Designing a minibinder against a Patescibacteria four helix bundle protein

The surface the binder covers is mostly helical, with exposed aromatic and aliphatic side chains bordered by charges of both signs. It belongs to a four helix bundle protein from a Patescibacteria bacterium, and an 86-residue minibinder meets it with its first and third helices. All structures and binding effects described here are computed, and none is measured.

Target sequence: MVDSFYNLNIWKKGYELVLVIYELTKDYPDSEKFSLVSQLRRAANSIVANIAESQGRFSYKDKIRVLYQARGEIFEVRSFLKVSEGLKYISSNEFNKIDKDFEGLLIGLNKYIDYLSKQAT

Starting binder: MSEKFKEEIYKLMESFFKQMQSFKNAKEVKKEYKKVKAIKKAVVKIAKDLGLSPDELKEYRRVSRVMLIMLEDLIEEKEEEEKKKQ

Predicted starting complex, target first:
């Protein structure tokens, strides 16, 4: 089905970005282990979890609701990455590269939401 | 990197994310950690016999490394939960 193709595509992008966040945060100071590192890893995992959960929802309306939660987690990760740049844990070049990838995921997620919205009418 | 390899990595990660939600306690997570570590060591040792290209081995190492970090985090989380119950 077309909607499972969209979901599979954004899920694959999401899991790759989880890998990126875990690799990135490995080198953060130990003082951040239970704060910034924990927050970044939790938010990244939640993106993937919400995309997967939307697949199991029956109605298009419920799918969209869960996908908006994933969208919120994308913005949370992007916010914490900006904080990471400000604290000098990552360079501006690293931030820009990774933020662009999260923007790409956001674009794909919004396309899927638009598709589902049309199906809900 | 071959499309078959990419699909196998995707299947591995999808299964792994589902598994991460099912652990009951730190002991179960530690068992899986040891299993993943042993499998990683074995695959690296026989990568040629498995037909893995250098790029495919590099990606497998990367994925396996992150899986181990995720399991380490979960062990710590489960141990803290178990301490609070005691």
């Amino acid at each position: 089905m077309v909607d499972s193709f969209y979901n599979l595509n954004i899920w694959k992008k999401g899991y790759e970005l989880v890998l990126v966040i875990y690799e990135l945060t490995k080198d953060y100071p130990d003082s951040e282990k239970f704060s910034l590192v924990s927050q970044l890893r939790r938010a990244a995992n939640s993106i993937v979890a919400n995309i997967a959960e939307s697949q199991g929802r029956f109605s298009y309306k419920d799918k969209i609701r869960v996908l908006y939660q994933a969208r919120g987690e994308i913005f949370e990760v992007r916010s914490f990455l900006k904080v990471s740049e400000g604290l000098k844990y990552i360079s501006s070049n690293e931030f820009n590269k990774i933020d662009k990838d999260f923007e790409g995921l956001l674009i794909g997620l919004n396309k899927y939401i638009d598709y589902l919205s049309k199906q809900a009418t | 990197m071959s499309e078959k390899f990419k699909e196998e990595i995707y299947k591995l990660m999808e299964s792994f994310f589902k598994q991460m939600q099912s652990f009951k306690n730190a002991k179960e997570v530690k068992k899986e950690y040891k299993k993943v570590k042993a499998i990683k060591k074995a695959v690296v040792k026989i990568a040629k016999d498995l037909g893995l290209s250098p790029d495919e081995l590099k990606e497998y190492r990367r994925v396996s490394r992150v899986m181990l970090i995720m399991l380490e985090d979960l062990i710590e989380e489960k141990e803290e939960e178990e301490k609070k119950k005691q």

Every edit is to the binder, and each trial is compared with the parent, the best design so far.

1. What happens with Y10W+M70W, when Y10 lies against the target's W11, K12 and Y15, and M70 against its Y22? The predicted loss is large, and no reliable binding pose emerges. Tryptophan may be too bulky at either site, but the two edits cannot be judged separately.

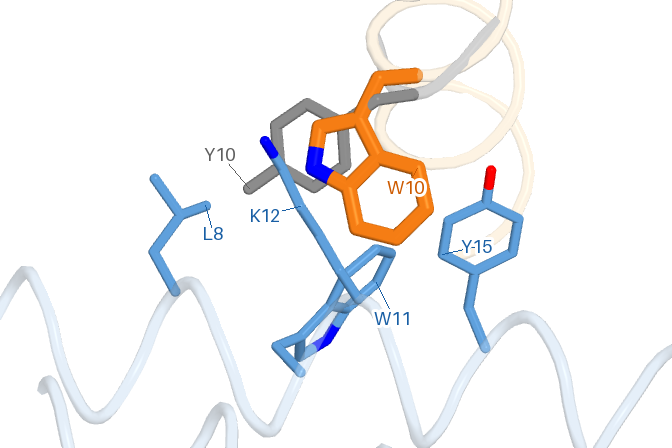
Y10W beside the target's W11, K12 and Y15, with the old side chain gray, the new one orange and target residues blue. Throughout, dashed lines are the polar contacts of just the one model drawn; the discussion ignores those that don't recur across predictions.

2. How does Y10F+R62K+V63I+V66G fare? Alongside Y10, this changes R62, which forms salt bridges with the target's E16 and E23, V63, which grazes its L19, and V66, which rests on its L19 and Y22. The variant scores far below the parent, with no dependable pose. Lost packing or altered salt bridges could each be responsible.

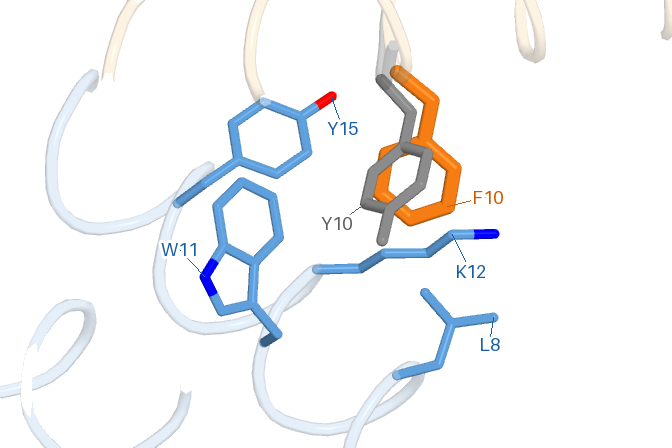
Y10F near the target's W11, K12 and Y15.

3. What does V66G do alone, removing the side chain that meets the target's L19 and Y22? It is predicted to be strongly deleterious, leaving the binder's placement uncertain. Glycine offers no side chain for packing and favors helices poorly, and either could matter. This edit may be enough to explain trial 2.

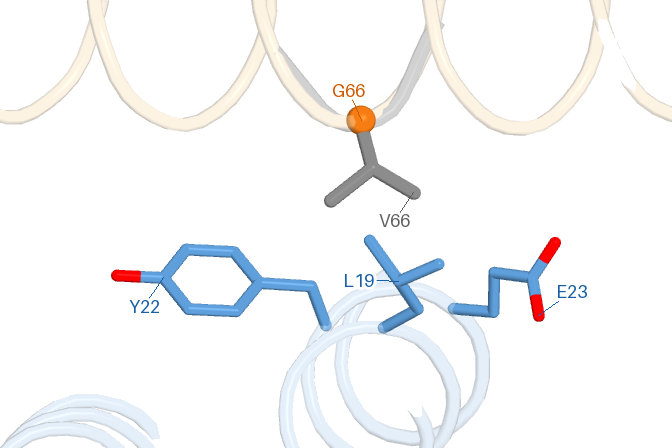
V66G beside the target's L19, Y22 and E23.

4. Can Y10L+R62K stand in for the ring against the target's W11, K12 and Y15 and the arginine bridging its E16 and E23? The pair ranks far lower and yields no convincing complex. Leucine lacks a flat aromatic face, and lysine has fewer hydrogen-bond donors than arginine. Either might account for the loss.

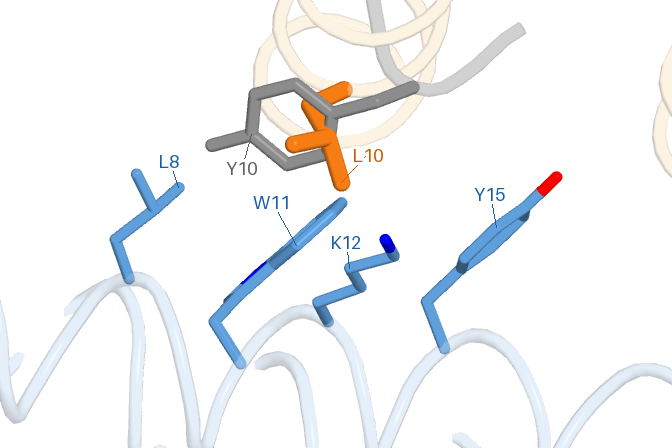
Y10L with the target's W11, K12 and Y15.

5. What comes of F17V+I69F, shrinking a residue that touches the target's W11, Y15, V18 and V48 while enlarging one on its Y22? The result is a large predicted loss, without a trustworthy pose. Valine may leave a gap or phenylalanine may crowd its neighbors.

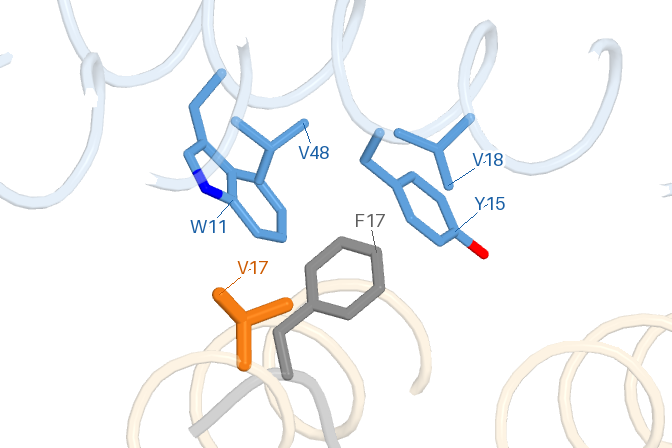
F17V among the target's W11, Y15, V18 and V48.

6. What follows from E76K, reversing a charge that pairs with the target's K33? The design ranks worse. K76 now sits close to that lysine, so repulsion has probably replaced the attraction of the salt bridge.

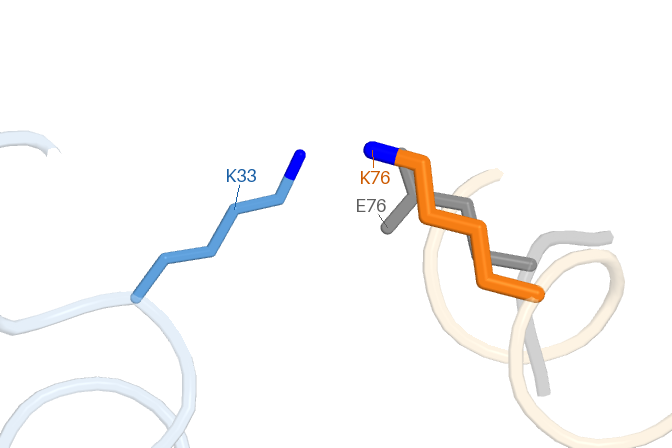
E76K near the target's K33.

7. What about I9K, where the isoleucine only brushes the target's Y15? This edit is predicted to be beneficial and joins the parent. K9 forms a salt bridge with the target's E16, the likely source of the gain. The neighbors adjust too: binder Y10 packs against and hydrogen-bonds to E16, and M13 reaches the target's L19, while Y10 loses the target's Y15 and F17 loses its W11.

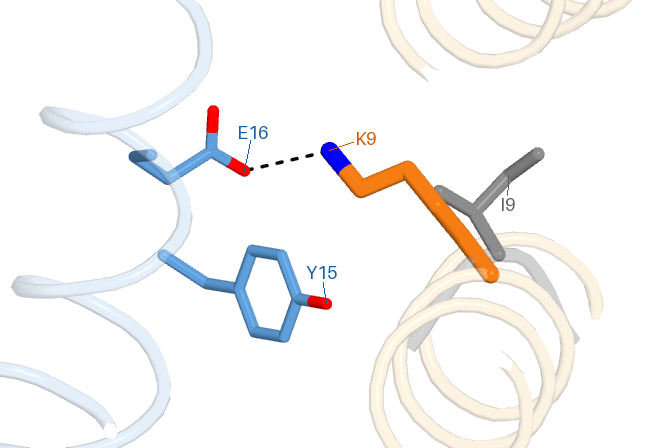
I9K beside the target's Y15 and E16.

8. How does F16V+R65Y compare, given that F16 has no lasting target contact and R65 pairs with the target's E23 but lies near its like-charged K26? It scores below the parent. Y65 only skims K26, and V16 still makes no steady contact. Losing the salt bridge may outweigh any relief from repulsion, though F16V could also disturb the binder's own packing.

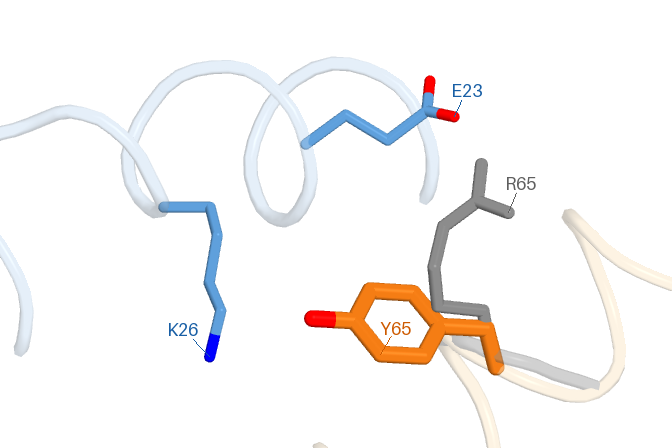
R65Y near the target's E23 and K26.

9. What is the effect of R62L+V66I, which replaces the arginine paired with the target's E16 and E23 and the valine on its L19 and Y22? The variant ranks far worse, and its pose is unresolved. Leucine cannot form those salt bridges, and isoleucine may overfill the valine's space. Neither explanation is tested alone.

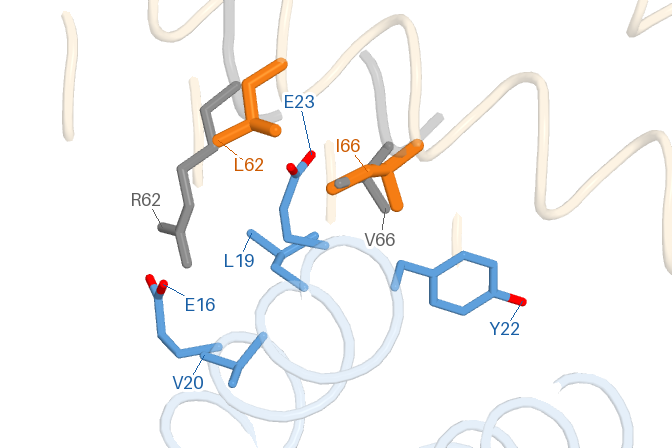
R62L and V66I with the target's E16, L19, Y22 and E23.

10. Where does K9I+F17Y+E59Q+V66G land? K9 pairs with the target's E16, and E59 sits near that same acid. F17 now touches the target's Y15, N45, V48 and A49, and V66 its L19 and Y22. The combination scores far below the parent, with no credible pose. It undoes trial 7 and repeats V66G, so it says little about F17Y or E59Q.

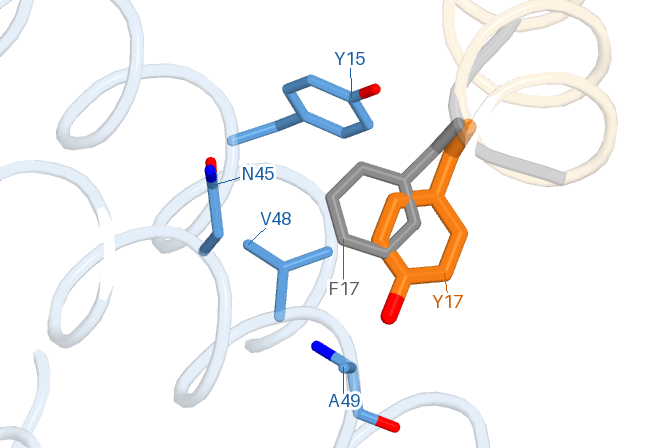
F17Y among the target's Y15, N45, V48 and A49.

11. What does K40R+I69M bring, with K40 making no steady target contact and I69 lying on the target's Y22? There is a predicted gain, and both edits carry forward. M69 keeps Y22 and also packs against the target's K26, while R40 still has no regular partner on the target. Methionine's longer, flexible chain plausibly helps, although R40 may contribute indirectly.

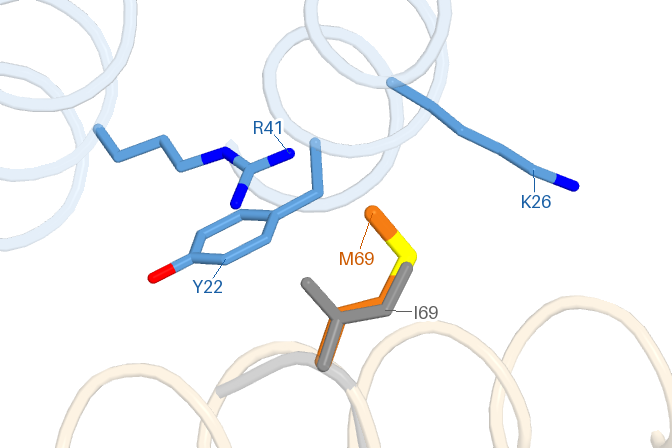
I69M near the target's Y22, K26 and R41.

12. How is Y10R+M13D+F17L+V66L received? Y10 contacts the target's K12 and E16, M13 its Y15 and L19, F17 the patch from its Y15 to A49, and V66 its L19 and Y22. The set is predicted to be strongly deleterious, and no reliable complex forms. Putting charges in place of two packing residues may be costly, but four simultaneous edits obscure the cause.

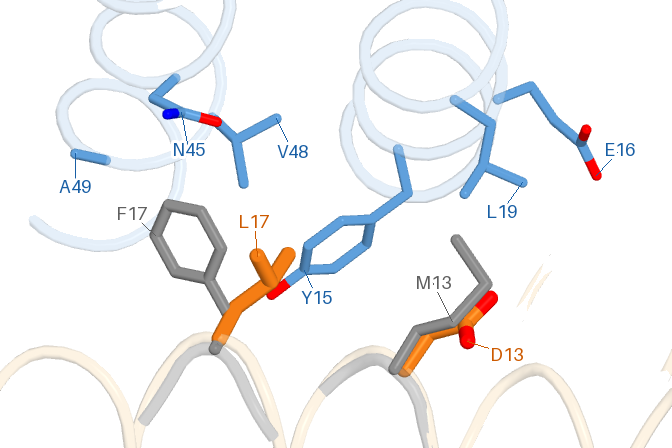
F17L and M13D with the target's Y15, L19, V48 and A49.

13. What results from E7D+M13I, shortening the acid paired with the target's K12 and branching the residue on its Y15 and L19? The design ranks lower. D7 has no stable target contact, and I13 keeps only Y15. Aspartate is probably too short for the salt bridge, though isoleucine's shape may also matter.

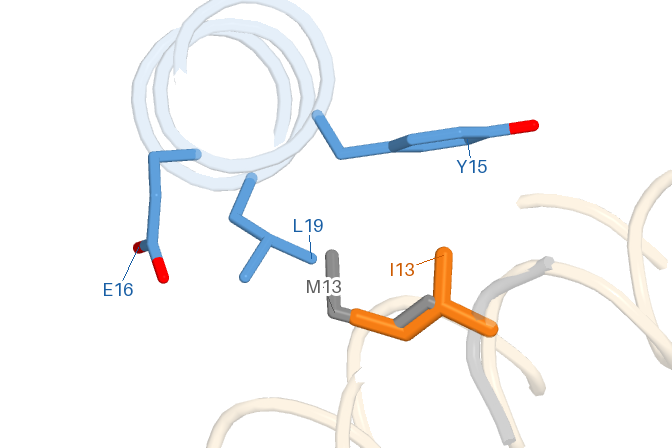
M13I beside the target's Y15, E16 and L19.

14. What about E14D+R65H+V66L+E76G? E14 lies on the target's W11, R65 pairs with its E23, V66 meets its L19 and Y22, and E76 pairs with its K33. A large predicted loss follows, with no settled pose. Giving up two salt bridges while changing V66 offers several possible causes.

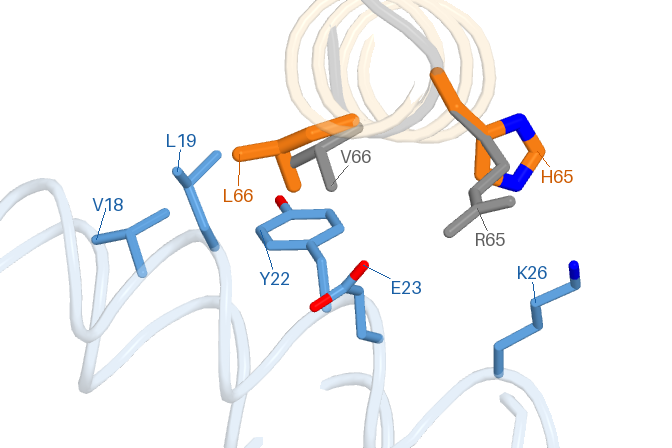
V66L and R65H near the target's L19, Y22, E23 and K26.

15. How does M13G+F17L+N25T+I39S turn out? M13 touches the target's Y15 and L19, F17 touches its Y15, N45, V48 and A49, and neither N25 nor I39 makes steady contact. The variant scores above the parent, and all four edits are kept. G13 barely reaches the target's W11 and Y15, L17 holds only Y15, and T25 and S39 still lack steady contacts. Binder Y10 regains the target's Y15, perhaps because its smaller neighbors let the helix settle differently. The contacts do not clearly explain the gain, and no single edit can take credit.

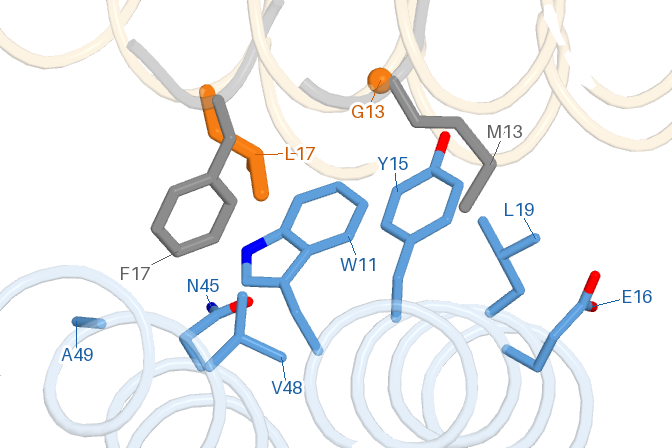
F17L and M13G with the target's W11, Y15, L19 and V48.

16. What happens with M69K, placing a charge where methionine lies against the target's Y22 and K26? It ranks far worse, and the binder has no dependable pose. Lysine likely suits the aromatic surface less well and is repelled by K26.

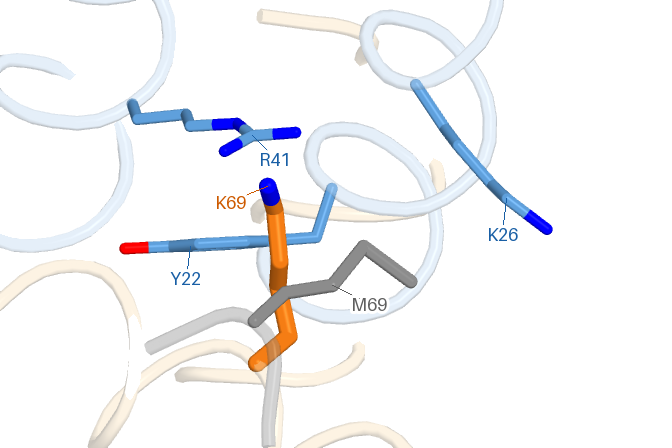
M69K near the target's Y22, K26 and R41.

The best design comes from trial 15 and carries I9K+M13G+F17L+N25T+I39S+K40R+I69M. It ranks far higher than the start, with a confidently predicted interface.

Final binder: MSEKFKEEKYKLGESFLKQMQSFKTAKEVKKEYKKVKASRKAVVKIAKDLGLSPDELKEYRRVSRVMLMMLEDLIEEKEEEEKKKQ

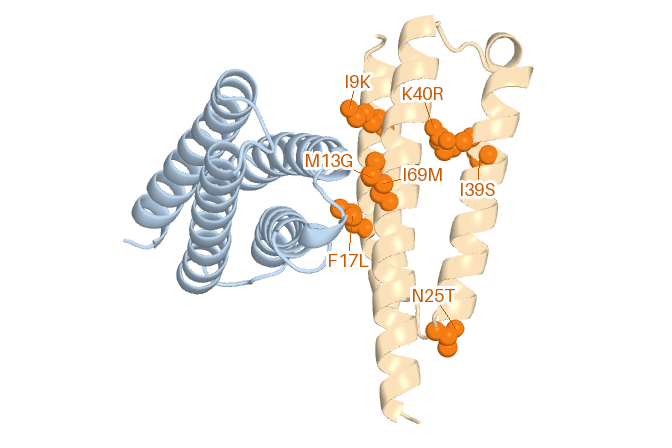
The whole final complex, with the target pale blue, the binder pale orange and side chains that differ from the start as orange spheres.

The predictions favor nonpolar packing bordered by complementary charges. On the first helix, Y10 spans the target's W11, K12, Y15 and E16, with E14 against W11 and L17 against Y15. On the third, V66 covers the target's L19 and Y22, with M69 and M70 also on Y22. Every variant that replaces Y10 or V66 ranks far lower, although only V66G is tested alone. Positions 13 and 17 accept smaller side chains, at least in the combination kept.

Around this core, the predictions favor positive K9, R62 and R65 facing the target's E16 and E23, and negative E76 facing its K33. Binder D73 also pairs with the target's R41 but is never varied. The clearest things to avoid are glycine at 66 and lysine at 69 or 76, where it would sit near a positive charge on the target.